# Nanobody variants against ribonuclease VapC

Target, bacterial ribonuclease VapC: MTYLLDSNVCIRLINNSSLVVTNRLASLQPEDIVISTITLLELYYGAYRSIQLERNLAILQRFFSQFNIIHLDSAAAVIAGRLRAELAASGTPIGPYDVQIAAIAMANNLILVTHNTREFGRVNGLQIEDWEEES

Starting nanobody, numbered sequentially: QVQLQESGGGLVQPGGSLRLSCAASGGTLNSYIISWVRQAPGEGREWVSSITSGDGLIFYADSVKGRFTIARDNVKNTLYLLMDSLKSDDTAVYYCAKHSFLDDDWDNYHWGQGTQVTVSS

Modelled complex:
Amino acid sequence: MTYLLDSNVCIRLINNSSLVVTNRLASLQPEDIVISTITLLELYYGAYRSIQLERNLAILQRFFSQFNIIHLDSAAAVIAGRLRAELAASGTPIGPYDVQIAAIAMANNLILVTHNTREFGRVNGLQIEDWEEES
Amino acid sequence: QVQLQESGGGLVQPGGSLRLSCAASGGTLNSYIISWVRQAPGEGREWVSSITSGDGLIFYADSVKGRFTIARDNVKNTLYLLMDSLKSDDTAVYYCAKHSFLDDDWDNYHWGQGTQVTVSS
Repeated sequence: MTYLLDSNVCIRLINNSSLVVTNRLASLQPEDIVISTITLLELYYGAYRSIQLERNLAILQRFFSQFNIIHLDSAAAVIAGRLRAELAASGTPIGPYDVQIAAIAMANNLILVTHNTREFGRVNGLQIEDWEEES
Repeated sequence: QVQLQESGGGLVQPGGSLRLSCAASGGTLNSYIISWVRQAPGEGREWVSSITSGDGLIFYADSVKGRFTIARDNVKNTLYLLMDSLKSDDTAVYYCAKHSFLDDDWDNYHWGQGTQVTVSS
């Protein structure tokens, strides 16, 4: 029902660089989409290190205003700790921000939208959709 | 591949006005982030204004705020830069360019050919 967009999907939407992603989003209501504060962190980091800071900040502010923002709360943090331990034990770690995004999705019964299915697919119990996958 | 062609440049006195056009073919302007960028003689490129895809969120450099207006006509597939209160330091070749969010590398921009604006008495 409700989708959590990863950072790369957000970038594709901002750039209008994937027709499939853009069309799939257009078929949904804004209430069906959430963006995590981890994605805010990643994209604002990109903007603050960019030469065109003013432009890029304004683009992000407009983009994020369209959607509900979801946080890494204590319930999600417990799940993130478990996931990190499980992935380390199996020798298949993923990035620390990716662990947090996955945990937010799991804590809130969200479907994570990502094209990075190789890494996120390592997370047991995570619901994933790849909107750029050919069917 | 989108192709961009600027026009509307010319010679104008300080305080004057010009309207630049950027006509697009091979793609729809509404589908891209499009910017006006200028380059004065002997200087680097300077970002002037941007409009985003879809809803058309608009941004200006501090140096042109209140004097320049960017507008997009989706029917004519043309981007405009309306320049008022022109100053001598607005003299430059003006380019429109398609680019990606967060891209700082001018070489990754898809550039038009440019149009010369000269502000002099």

All structures and binding effects below come from computation, and none was measured.

1. Y109H changed a binder CDR3 tyrosine that only grazed target Arg55. The prediction was that it may render the binder less potent at binding than the baseline, here the starting design. No reliable pose emerged, so contacts could not explain the loss. Tyr109 stayed.

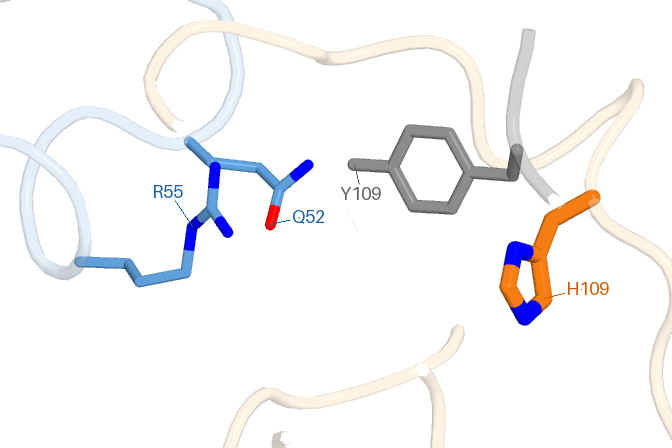
Y109H beside target Gln52 and Arg55, with the old side chain gray, the new one orange and target residues blue. Only one of the repeated predictions is pictured each time, with dashes for its possible hydrogen bonds; the text follows the consensus of the predictions, so the two can differ.

2. S53N, L57Q and F59I were combined in CDR2. Binder Ser53 had brushed target Ile14 and Asn16, Leu57 had rested on target Arg62, and Phe59 had covered target Arg55, Ala58 and Ile59. The set was predicted to enhance affinity greatly and became the baseline. Binder Asn53 remained peripheral, Gln57 added a hydrogen bond to target Arg62, and the new isoleucine extended its packing to that arginine. In CDR1, Asn30 and Tyr32 gained backbone hydrogen bonds to target Asn16 and Asn15, respectively. This design alone could not apportion the credit.

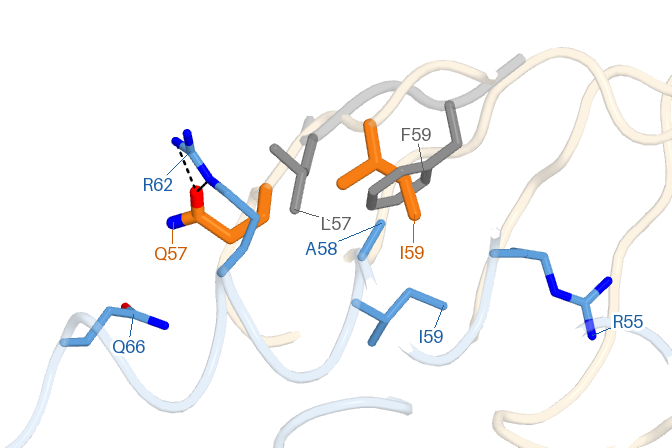
F59I and L57Q with target Arg55, Ala58, Ile59, Arg62 and Gln66.

3. I33V, D55L and F101Y came together. Binder Ile33 had skimmed target Ile14, Asn15 and Ile59, and Asp55 had hydrogen-bonded to target Gln66. Binder Phe101 had nestled among target Ile11, Ile14, Asn56, Ile59 and Leu60. Entry note: this variant was modelled to bind less tightly than the baseline and was dropped. Leu55 reached target Leu25, Phe63 and Phe67 but lacked the hydrogen bond, while Tyr101 lost target Ile11 and Val33 brushed only target Asn15. A hydroxyl in a largely nonpolar pocket may have been costly, though no swap was isolated.

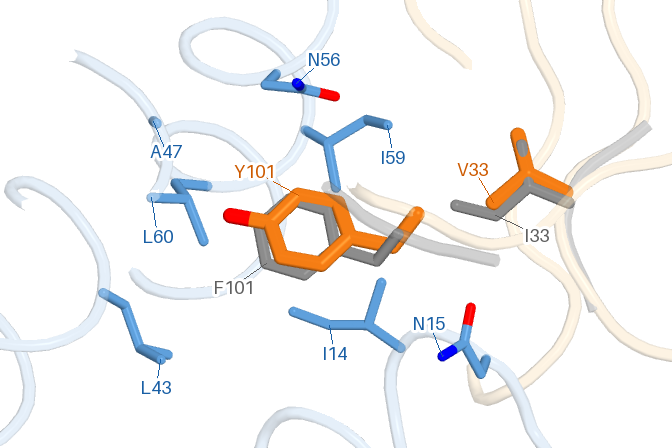
F101Y and I33V with target Ile14, Asn15, Asn56, Ile59 and Leu60.

4. D104W replaced a CDR3 aspartate that lay against target Ser50 and Ile51 and hydrogen-bonded to the target backbone at Ile51 and Gln52. Checked in silico, it looked like a major downgrade from the baseline, so Asp104 stayed. The variant could not be placed with confidence. This target loop probably suited a compact hydrogen-bond acceptor better than a bulky indole.

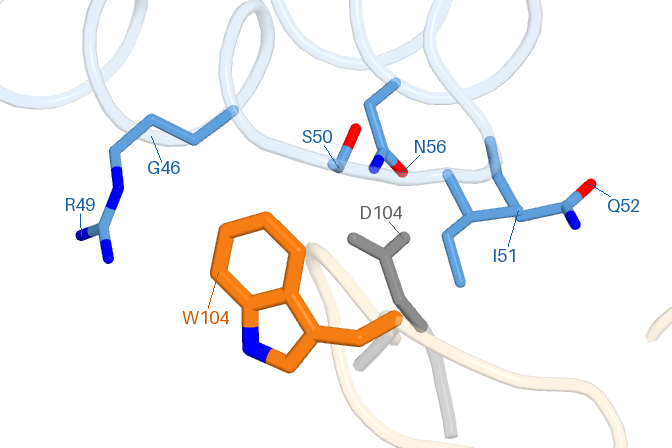
D104W with target Gly46, Arg49, Ser50, Ile51, Gln52 and Asn56.

5. I59F restored phenylalanine where the binder's isoleucine contacted target Arg55, Ala58, Ile59 and Arg62. Modelling suggested it may leave the binder far less potent at binding than the baseline, and isoleucine was kept. No dependable pose was found, but the ring may have been too large to sit well against the target helix. This reversal pointed to F59I as a contributor to the gain in design 2.

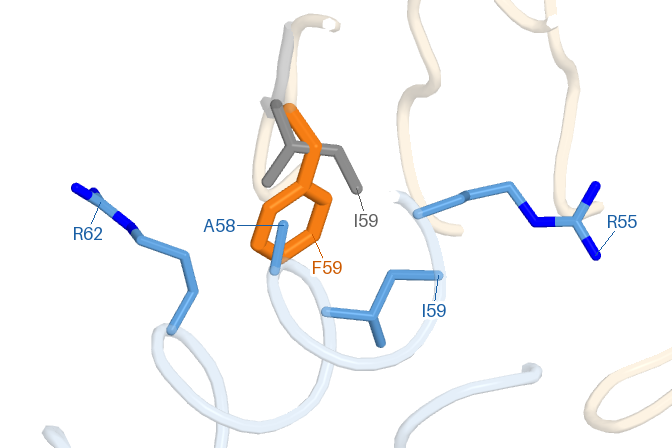
I59F laid onto the earlier design's pose, with target Arg55, Ala58, Ile59 and Arg62.

6. H99W enlarged a CDR3 residue that leaned on target Arg55. Compared with the baseline, it was predicted to reduce affinity sharply and was discarded. Trp99 touched target Gln52 and Arg55 and made a backbone hydrogen bond to the latter, while binder Asn30 and Tyr32 lost their bonds to the target. The larger ring may have shifted the binder's loops, although the contacts did not clearly account for so large a drop.

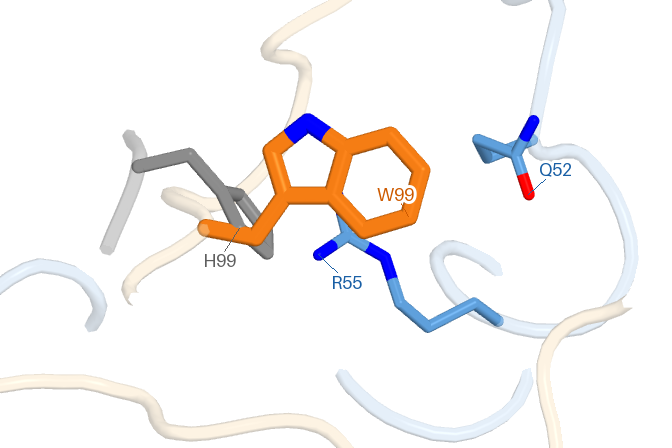
H99W with target Gln52 and Arg55.

7. Q57L returned leucine to a CDR2 position where glutamine had both packed against and hydrogen-bonded to target Arg62. Entry note: the variant was computed to bind more tightly than the baseline and replaced it. Leu57 spread over target Ala58, Ile59 and Arg62, and framework Trp47 and Ser50 picked up target Gln52 and Arg55, respectively. CDR1 traded its Asn30 and Tyr32 contacts for a backbone bond from Ser31 to target Asn16. Covering the helix's nonpolar face was apparently worth more than the glutamine's hydrogen bond.

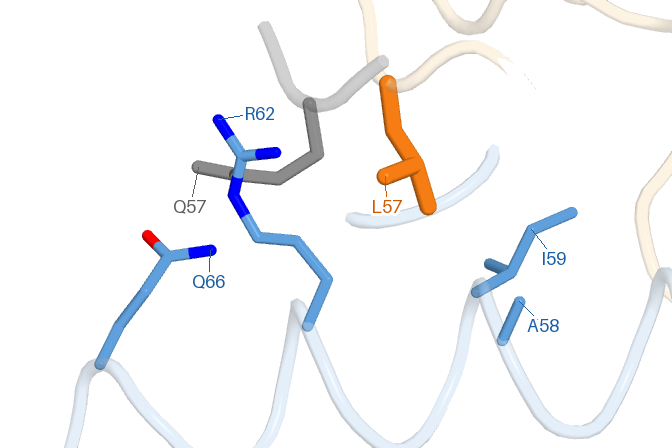
Q57L with target Ala58, Ile59, Arg62 and Gln66.

8. D104W was applied to the updated baseline, where binder Asp104 still met target Ser50 and Ile51 and bonded to the latter's backbone. The in silico check showed a steep downgrade, and the swap was rejected. Again no trustworthy pose resulted, suggesting that the preference for aspartate over tryptophan held with either residue at binder position 57.

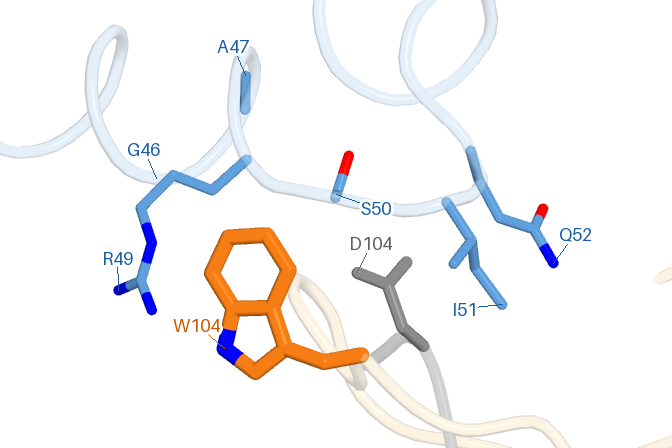
D104W with target Gly46, Ala47, Arg49, Ser50, Ile51 and Gln52.

9. G54R added a side chain at a CDR2 glycine that had no persistent target contact. By prediction, it may make the binder more potent at binding than the baseline, and it was carried forward. Arg54 lay across target Leu13, Ile14 and Phe63 and hydrogen-bonded to target Gln66. The binder's Asn30 and Tyr32 contacts returned, while those of its Ser31, Ser50 and His99 lapsed. Arginine's aliphatic stem likely covered an unused hydrophobic patch while its tip found a polar partner.

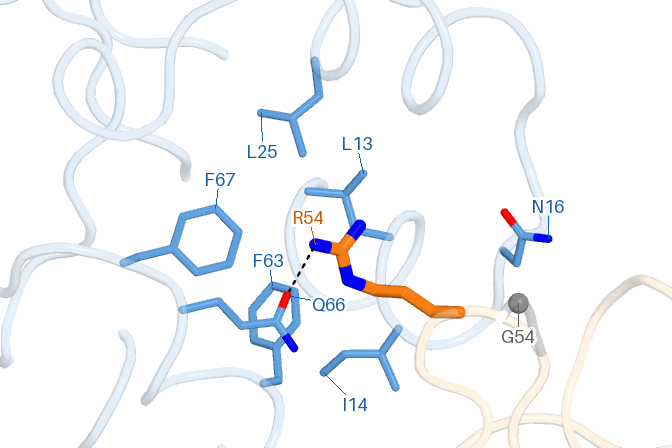
G54R with target Leu13, Ile14, Leu25, Phe63 and Gln66.

10. R54Y exchanged that arginine, which spanned target Leu13, Ile14, Phe63 and Gln66, for an aromatic residue. It was predicted to roughly preserve affinity, so the baseline kept Arg54. Tyr54 reproduced the packing and the hydrogen bond and added target Leu25, while binder Asp55 slipped off target Arg62. Positive charge therefore seemed less important here than a long nonpolar body with a polar end.

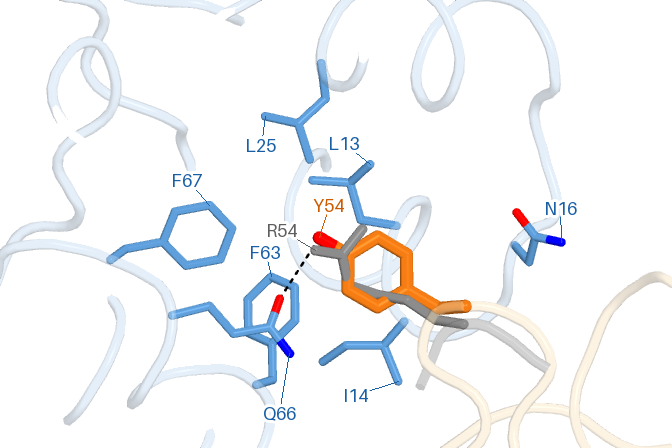
R54Y with target Leu13, Ile14, Leu25, Phe63 and Gln66.

11. Y32N, S50K and S100H were made at once. Binder Tyr32 had rested on target Asn15 and Ser17, sharing a backbone hydrogen bond with the former. Binder Ser50 and Ser100 had only grazed target Arg55 and Asn15, respectively. Entry note: this variant was expected to bind far less tightly than the baseline and was set aside. Its pose was uncertain. Losing the tyrosine ring or putting lysine near an arginine could have hurt, but the effects could not be separated.

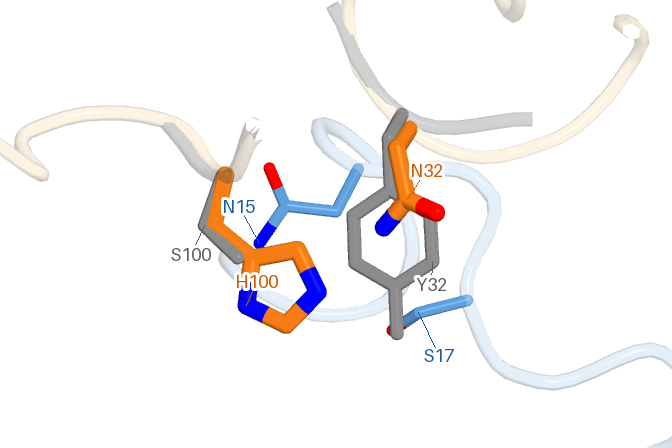
Y32N and S100H with target Asn15 and Ser17.

12. L57D put a carboxylate where the binder's leucine covered target Ala58, Ile59 and Arg62. Checked in silico against the baseline, it looked like a downgrade, and Leu57 stayed. Asp57 formed a salt bridge with target Arg62 and a hydrogen bond with target Gln66 but gave up target Ala58 and Ile59. As with glutamine, polar bonds seemed not to repay the lost hydrophobic burial.

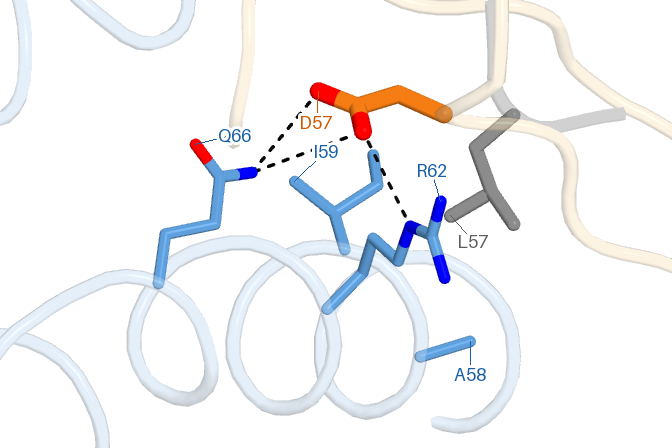
L57D with target Ala58, Ile59, Arg62 and Gln66.

13. L57F set a ring in place of the same leucine, over target Ala58, Ile59 and Arg62. The computation indicated it may leave the binder about as potent at binding as the baseline, which was retained. Phe57 kept those contacts. Nearby, binder Asp55 gained a salt bridge to target Arg62, while binder Arg54 and Ile59 lost some packing. Similar nonpolar coverage plausibly explained the tie.

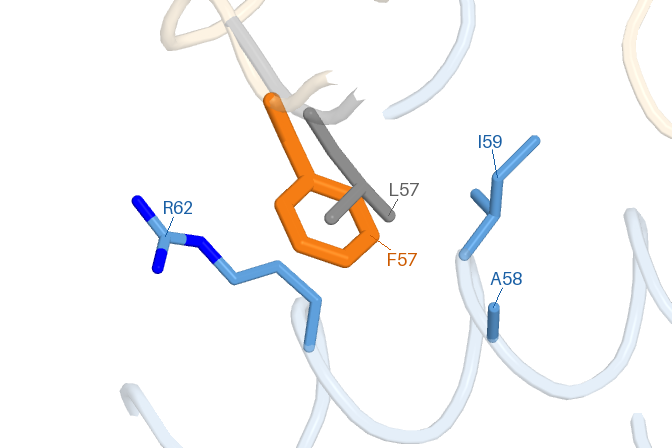
L57F with target Ala58, Ile59 and Arg62.

14. R54I, S100G and Y109W were combined. Binder Arg54 had engaged target Leu13, Ile14, Phe63 and Gln66, Ser100 had brushed target Asn15, and Tyr109 by now hydrogen-bonded to target Arg55. The set was predicted to reduce affinity relative to the baseline and was not kept. Ile54 met target Ile14, Ile59, Arg62 and Phe63 but missed Leu13 and Gln66, and Trp109 scarcely reached target Arg55. Lost hydrogen bonds or a more flexible CDR3 may have contributed, with no single swap accountable on this evidence.

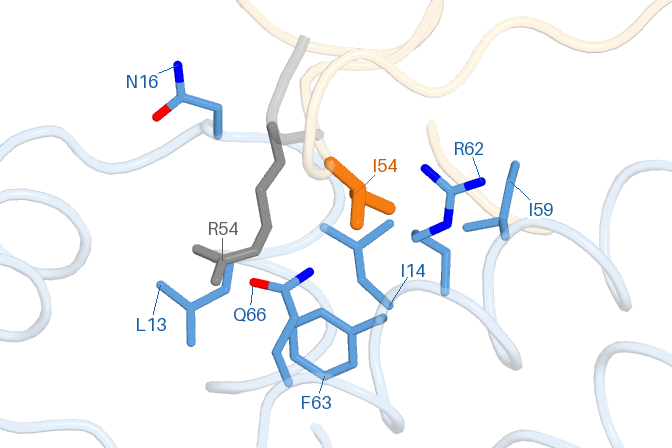
R54I with target Leu13, Ile14, Ile59, Arg62, Phe63 and Gln66.

15. L57W placed an indole where the binder's leucine met target Ala58, Ile59 and Arg62. Entry note: the variant was modelled to bind less tightly than the baseline, so leucine remained. Trp57 kept target Ala58 and Arg62 but lost target Ile59, and binder Arg54 came away from target Ile14. The indole was probably too bulky to settle against the helix.

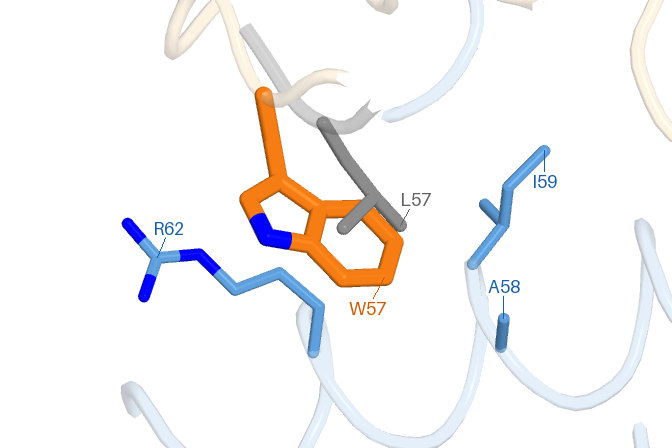
L57W with target Ala58, Ile59 and Arg62.

Design 9 was the best overall, carrying S53N, G54R and F59I. It had a confidently modelled interface and was predicted to bind far better than the start.

Final sequence: QVQLQESGGGLVQPGGSLRLSCAASGGTLNSYIISWVRQAPGEGREWVSSITNRDGLIIYADSVKGRFTIARDNVKNTLYLLMDSLKSDDTAVYYCAKHSFLDDDWDNYHWGQGTQVTVSS

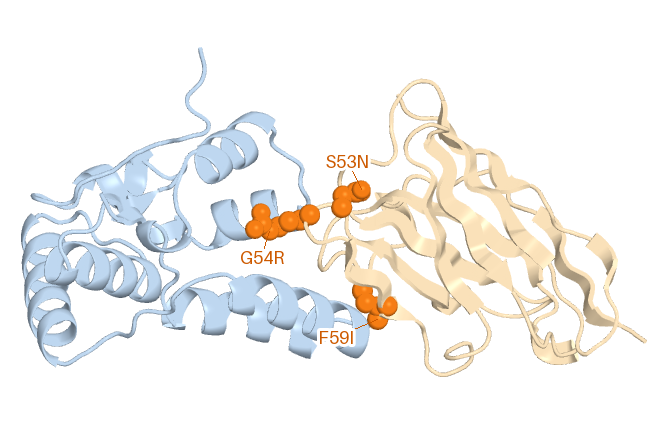
The whole final complex, with the target pale blue, the binder pale orange and side chains that differ from the start as orange spheres.

The predictions favored a CDR2 that covered the target's hydrophobic surface with well-sized side chains. Binder position 59 preferred isoleucine to phenylalanine. Position 57 suited leucine or phenylalanine, both of which reached target Ile59, unlike glutamine, aspartate and tryptophan. Position 54 suited arginine or tyrosine, which covered target Leu13, Ile14 and Phe63 while bonding to target Gln66. The value of binder Asn53 was never isolated.

In CDR3, the favored design placed Phe101 among target Ile14, Ile59 and Leu60, Leu102 on target Gly46 and Ala47, Asp104 at the backbone of target Ile51, and Tyr109 at target Arg55. CDR1 held target Asn15 and Asn16 through backbone hydrogen bonds. The predictions argued against tryptophan at binder positions 57, 99 and 104, histidine at 109, and trading nonpolar coverage at 57 for a hydrogen bond or salt bridge.